User: The target is a UPF0033 domain-containing protein from Gammaproteobacteria: MSDAVLRPEACDAELDASGLNCPLPLLKAKMELNRLASGAVLKVISTDAGSQRDFRTFARLAGHELLHEEVEAGIYRYWLRKA

The starting binder is a nanobody: QVQLVETGGGLVQPGGSLRLSCTASGFTSNIVYMRWVRQAPGKGLEWLSGIIVYDGMTTYADSVKGRFTISRDNAKNTLYLQMNSLQPDDTAVYFCAADSGEYDSSGNPYFGMEYWGQGTQVTVSS

Where do they meet?

Expert: On a mostly helical surface. Target Leu24, Leu26, Leu27, Met31 and Phe58 offer hydrophobic contacts beside a loop carrying Cys22 and Pro23, while Lys28, Lys30, Arg35, Arg53 and Asp54 supply charges. All structures and outcomes here are computed, with nothing measured. Numbering runs sequentially along each chain, without an antibody scheme.

User: Take the starting nanobody as the baseline. What happens with its Arg35 to Lys and Pro109 to Leu?

Expert: Binder Arg35, in CDR1, grazes target Asn34, and Pro109, in CDR3, rests against target Cys22, Pro23 and Asp54. The mutant comes out behind in the prediction. It has no reliable modelled placement, so contacts cannot explain the loss.

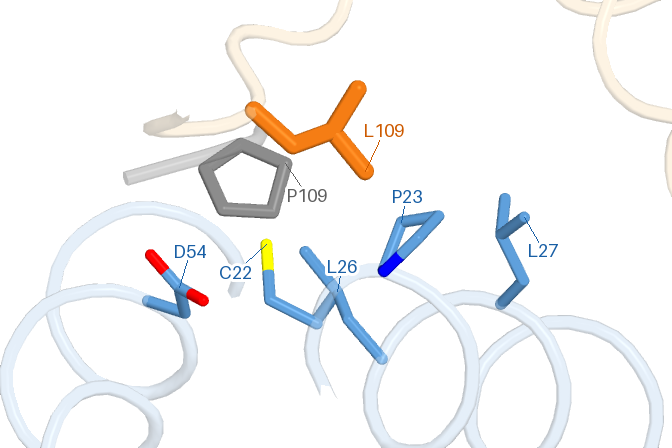
Pro109 to Leu, with the old side chain gray, the new one orange, and target Cys22, Pro23, Leu26, Leu27 and Asp54 blue. Dashes in these pictures mark polar contacts in a single prediction; the description keeps to bonds found in a majority of the models.

User: What about Met57 to Glu?

Expert: This CDR2 methionine lies against target Lys28 and Met31. The mutant comes out ahead in the prediction and becomes the baseline. Glu57 keeps both contacts and adds a salt bridge to Lys28, which probably explains the gain. Nearby, binder Thr59 reaches target Arg35, while binder Ile52 leaves Lys28.

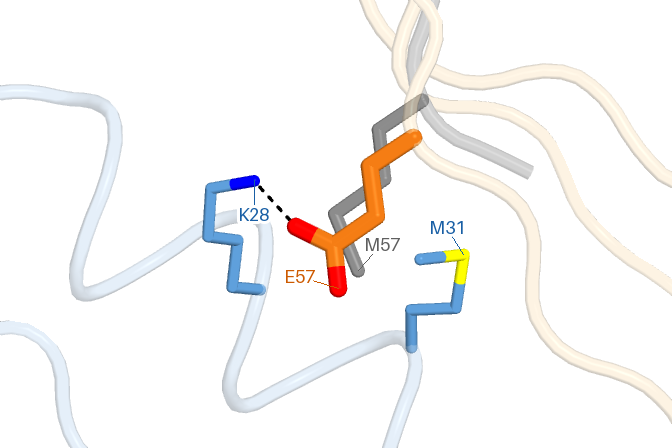
Met57 to Glu beside target Lys28 and Met31.

User: And Asp55 to Trp, Thr59 to Trp, Tyr103 to Phe and Asn108 to Glu together?

Expert: In CDR2, Asp55 forms a salt bridge with target Lys28, and Thr59 touches target Met31 and Arg35. In CDR3, Tyr103 meets target Cys22, and Asn108 hydrogen-bonds to target Arg53. The prediction puts this mutant far behind, with no dependable arrangement of the complex. Losing a salt bridge while adding bulky rings may contribute, but no replacement is isolated.

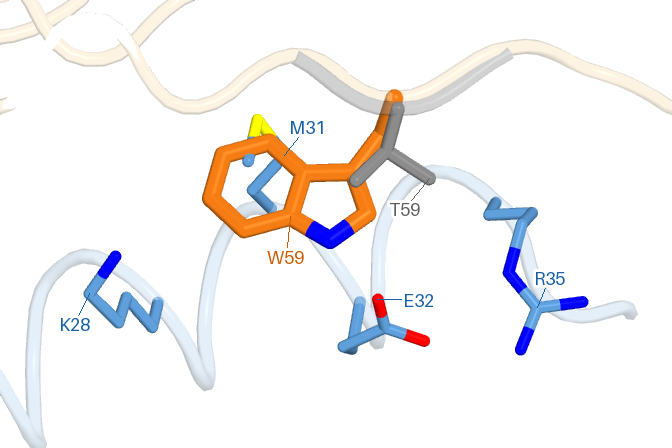
Thr59 to Trp, overlaid on the earlier design's pose, with target Lys28, Met31, Glu32 and Arg35.

User: How about Ile52 to Met with Asn108 to Ser?

Expert: Ile52, in CDR2, sits against target Leu27 and Met31, and Asn108 bonds to target Arg53. This pair comes out far behind in the prediction, and its placement is uncertain. Flexible methionine might fit less snugly than branched isoleucine, or serine might be too short for Arg53.

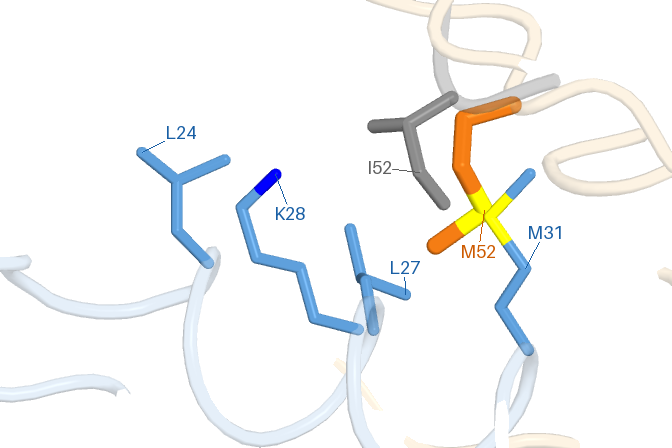
Ile52 to Met among target Leu24, Leu27, Lys28 and Met31.

User: What does Glu102 to Gly do?

Expert: Glu102, in CDR3, has no consistent contact with the target. The mutant falls far behind in the prediction, without a trustworthy docking position. Direct contacts don't explain this; glycine may loosen the loop that presents other residues.

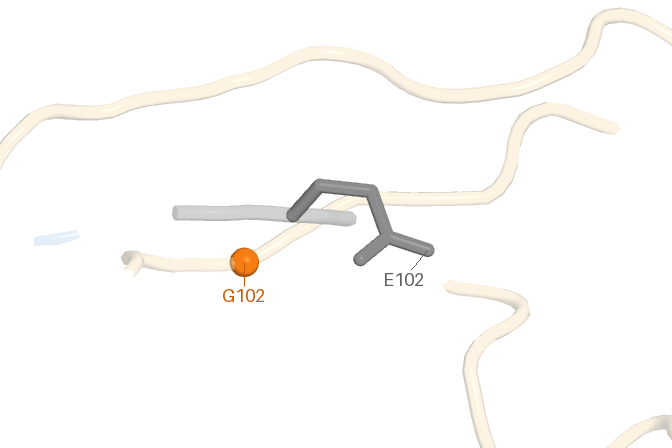
Glu102 to Gly, with no target residue close enough to draw.

User: And Thr59 to His with Pro109 to Tyr?

Expert: In the baseline, Thr59 touches target Met31 and Arg35, and Pro109 touches target Leu26 and Asp54. The mutant comes out far ahead in the prediction, so both replacements carry forward. His59 keeps Met31 and hydrogen-bonds to target Glu32. Tyr109 lies against target Cys22 and Pro23, with a backbone hydrogen bond to Asp54. The new bonds or the ring's broad surface could help, though their shares cannot be separated.

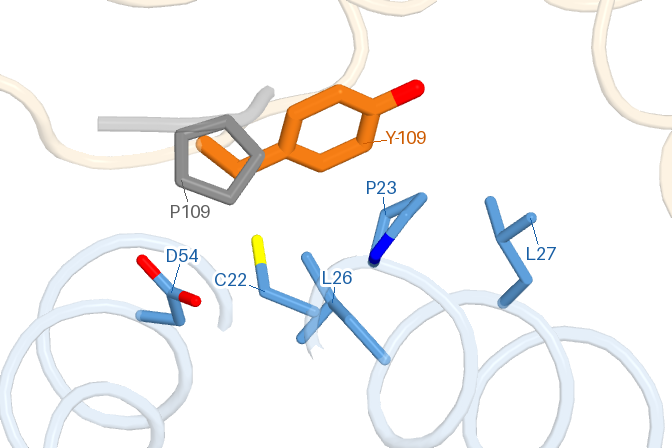
Pro109 to Tyr with target Cys22, Pro23, Leu26, Leu27 and Asp54.

User: What about Tyr109 to Phe?

Expert: That removes the hydroxyl from the ring beside target Cys22 and Pro23. The two designs come out about level in the prediction, and Tyr109 stays. Phe109 keeps those contacts and adds target Leu26 and Leu27, but lacks the backbone bond. The hydroxyl seems dispensable.

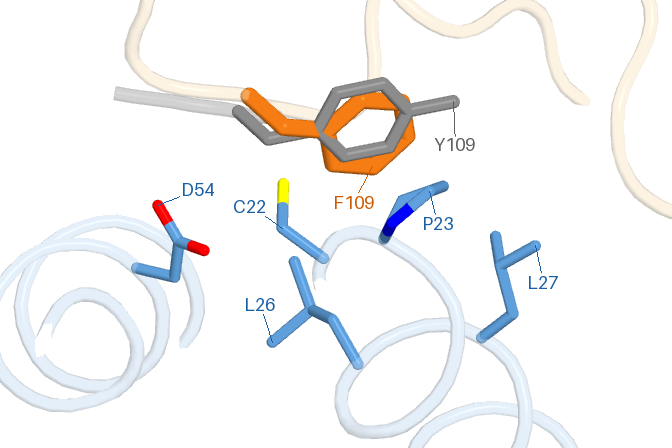
Tyr109 to Phe with target Cys22, Pro23, Leu26 and Leu27.

User: And Glu57 to Phe with Tyr109 to Leu?

Expert: Glu57 pairs with target Lys28, while Tyr109 covers the target loop and bonds to target Asp54. In the prediction, this mutant lands far behind. Phe57 still touches target Lys28 and Met31 but cannot form a salt bridge. Leu109 meets target Pro23, Leu26 and Leu27 without the backbone bond. The missing charge, the missing ring at 109, or both may be responsible.

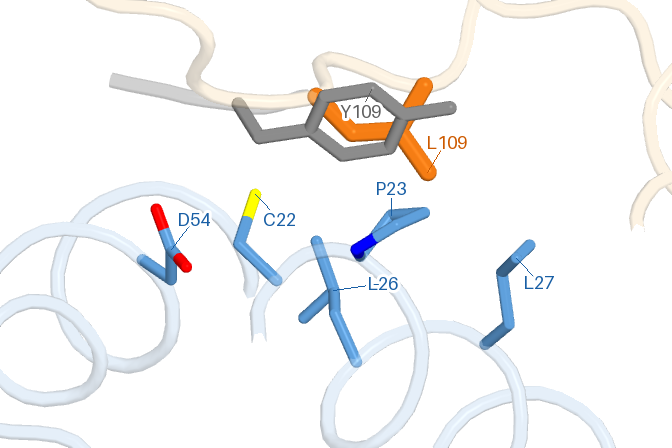
Tyr109 to Leu with target Pro23, Leu26, Leu27 and Asp54.

User: How do Val32 to Ala, His59 to Thr, Tyr103 to Lys and Tyr109 to Asn fare?

Expert: Val32, in CDR1, touches target Leu27, His59 bonds to target Glu32, and both tyrosines meet the target loop. The combination comes out behind in the prediction. Ala32 retains Leu27, Thr59 trades Glu32 for target Arg35, Lys103 has no stable partner, and Asn109 keeps only the backbone bond. Uncovering target Cys22 and Pro23 is one plausible cause.

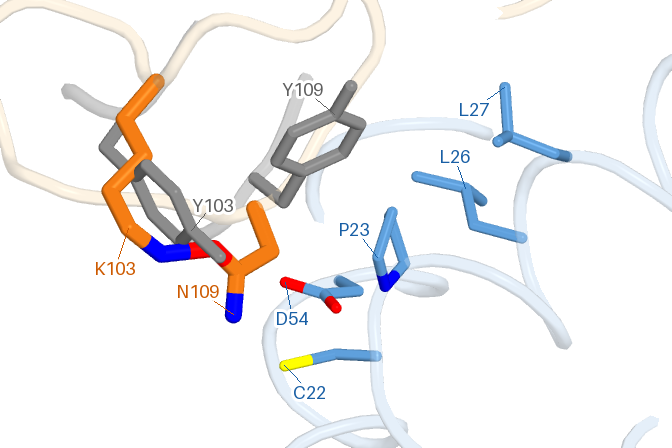
Tyr109 to Asn and Tyr103 to Lys with target Cys22, Pro23 and Asp54.

User: What about Ser106 to Glu?

Expert: Ser106, in CDR3, only brushes target Arg53. The mutant comes out far behind in the prediction. Glu106 gains a backbone hydrogen bond to Arg53, and binder Ile52 regains target Lys28, so the contacts leave this loss unexplained.

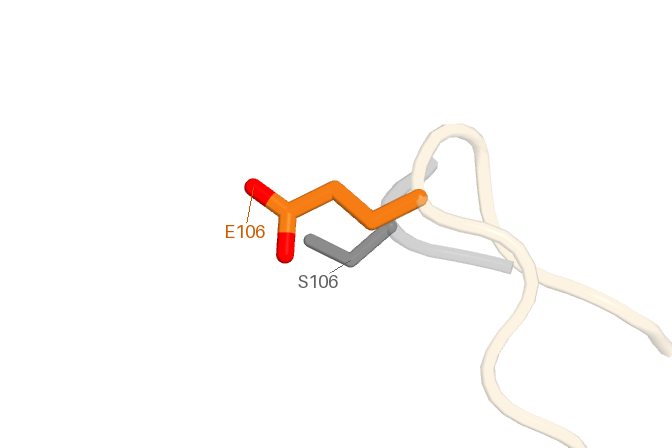
Ser106 to Glu, with no target residue near enough to draw.

User: And Tyr54 to His with Phe111 to Ile?

Expert: Tyr54, in CDR2, leans on target Leu24. Phe111, in CDR3, nestles among target Leu26, Leu27, Lys30 and Phe58. The prediction leaves this mutant far behind. His54 keeps Leu24, but Ile111 misses Leu27, and binder Tyr109 loses its backbone bond. Isoleucine may underfill this patch, although His54 could also matter.

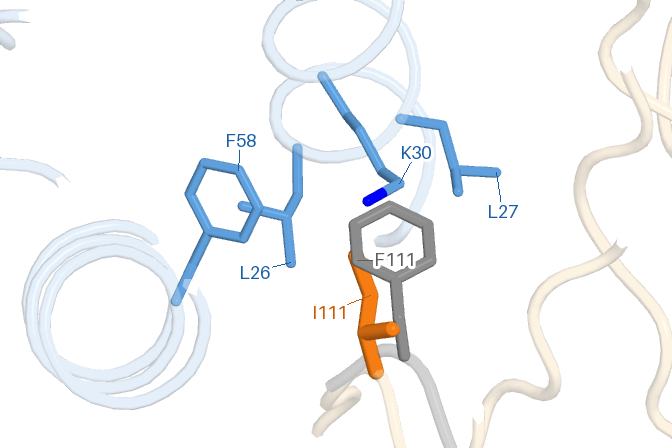
Phe111 to Ile among target Leu26, Leu27, Lys30 and Phe58.

User: What does Phe111 to Ser do alone?

Expert: It puts a small polar group in place of the ring on that same patch. This mutant comes out far behind in the prediction. Ser111 makes no lasting target contact, and binder Tyr109 again loses its backbone bond, suggesting that Phe111 both anchors the interface and steadies its neighbours.

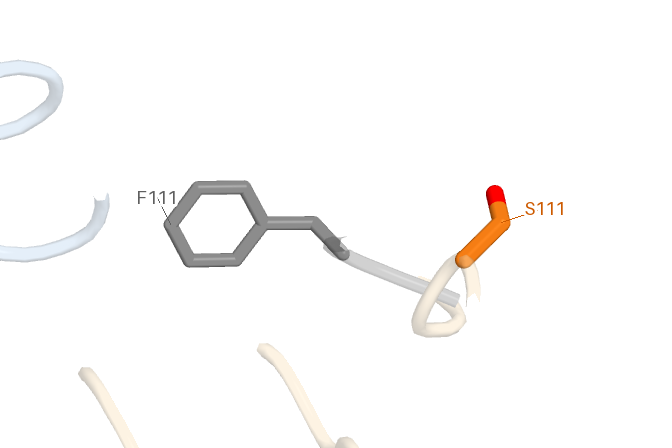
Phe111 to Ser, with the old binder overlaid on the new pose and no target residue close enough to draw.

User: How about His59 to Thr, Ser106 to Glu, Asn108 to Val and Tyr109 to Phe?

Expert: His59 meets target Met31 and Glu32, Ser106 and Asn108 sit by target Arg53, and Tyr109 covers the target loop. The mutant comes out ahead in the prediction and becomes the baseline. Thr59 touches target Met31 and Arg35, Glu106 makes a backbone bond to Arg53, and Val108 rests on target Arg53 and Thr57. Phe109 meets target Pro23, Leu26 and Leu27 while keeping the backbone bond to Asp54. Broader nonpolar contact may help, but no single replacement earns the credit. Glu106 alone does poorly, so its effect may depend on context.

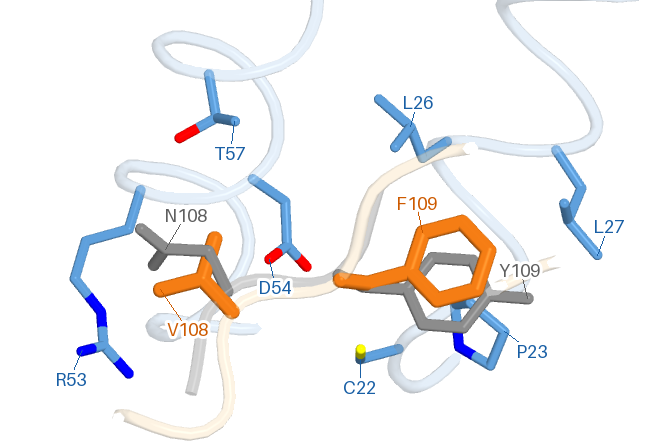
Tyr109 to Phe and Asn108 to Val with target Pro23, Leu26, Leu27, Arg53, Asp54 and Thr57.

User: And Tyr33 to His with Glu106 to Asp?

Expert: Tyr33, in CDR1, spans target Lys30, Met31 and Asn34, hydrogen-bonding to Asn34, and Glu106 bonds to target Arg53. This pair falls behind in the prediction. Asp106 keeps the backbone bond. His33 bonds to the backbone of target Leu27 but gives up Asn34, perhaps a poor trade.

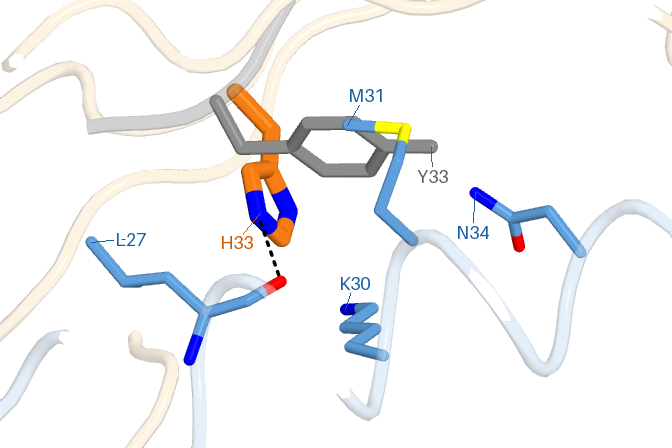
Tyr33 to His with target Leu27, Lys30, Met31 and Asn34.

User: What about Tyr33 to Ile with Tyr54 to Arg?

Expert: Tyr33 reaches target Asn34, and Tyr54 touches target Leu24. The prediction places the mutant behind. Ile33 contacts target Leu27, Lys30 and Met31 but not Asn34, Arg54 keeps Leu24, and binder Asp99 loses a salt bridge to Lys30. The lost polar links may matter, as may adding positive charge near the target's lysines.

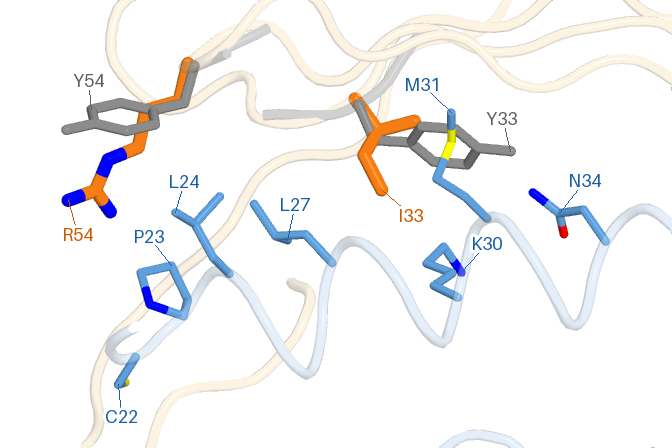
Tyr33 to Ile and Tyr54 to Arg with target Leu24, Leu27, Lys30, Met31 and Asn34.

User: And Phe109 to Tyr?

Expert: Phe109 lies on target Pro23, Leu26 and Leu27. The mutant comes out roughly even in the prediction, so Phe109 stays. Tyr109 exchanges the leucines for target Cys22 and keeps the backbone bond, again suggesting that either ring serves.

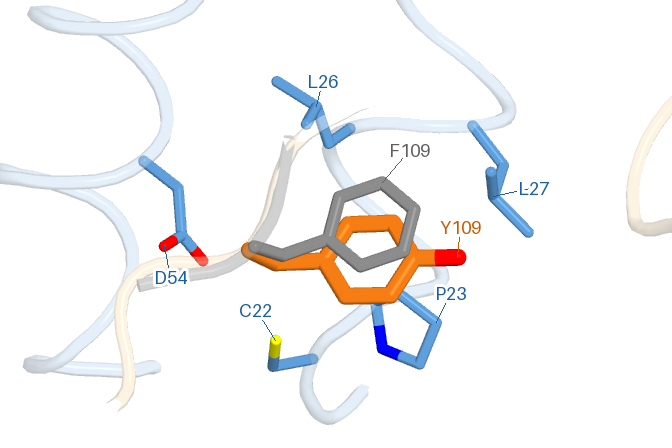
Phe109 to Tyr with target Cys22, Pro23, Leu26, Leu27 and Asp54.

User: What does Tyr103 to Gly do?

Expert: Tyr103 now only skims target Cys22 and Pro23. The mutant comes out behind in the prediction. Gly103 has no persistent target contact, and since little contact is lost, extra CDR3 flexibility may be the cause.

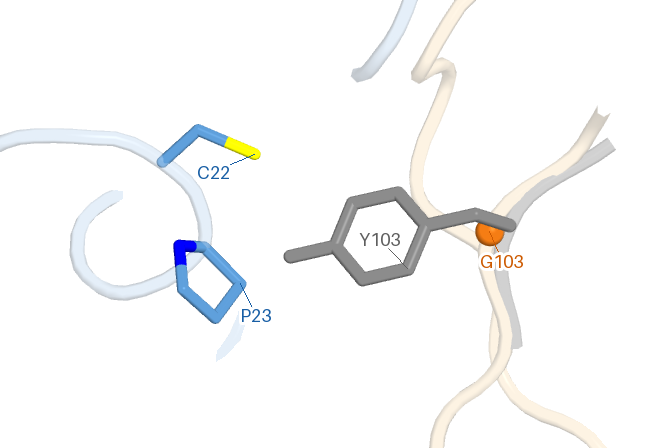
Tyr103 to Gly beside target Cys22 and Pro23.

User: Which design is best overall?

Expert: The one carrying Met57 to Glu, Ser106 to Glu, Asn108 to Val and Pro109 to Phe. It comes out far ahead of the start in the prediction, with a confidently modelled interface: QVQLVETGGGLVQPGGSLRLSCTASGFTSNIVYMRWVRQAPGKGLEWLSGIIVYDGETTYADSVKGRFTISRDNAKNTLYLQMNSLQPDDTAVYFCAADSGEYDSEGVFYFGMEYWGQGTQVTVSS

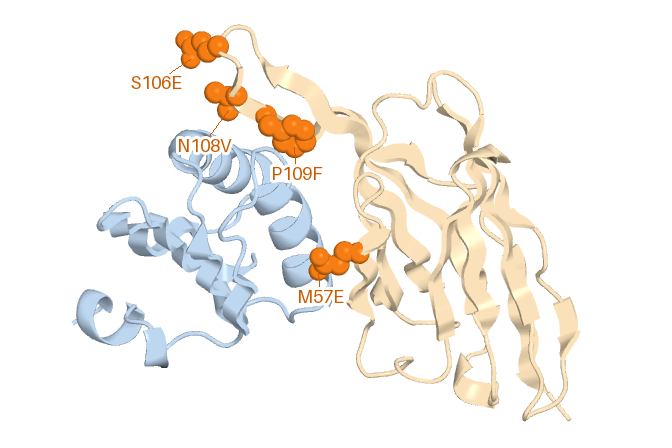
The final complex, with the target pale blue, the binder pale orange, and side chains that differ from the start as orange spheres.

User: What does this target want from a binder?

Expert: The predictions favor aromatic rings on the patch around target Leu26 and Leu27: Phe at binder position 111, and Phe or Tyr at 109. They also favor negative charge facing the target's lysines, most clearly Glu57 at Lys28, accompanied by Asp55 there and Asp99 at Lys30.

With less certainty, since the evidence comes from combined replacements, they favor Tyr33 reaching target Asn34, Ile52 against target Leu27 and Met31, and Val108 against target Arg53 and Thr57.

They argue against shrinking binder Phe111, placing glycine at 102 or 103, or introducing Glu106 alone. An added contact does not ensure better predicted binding, and a residue that scarcely meets the target can still matter.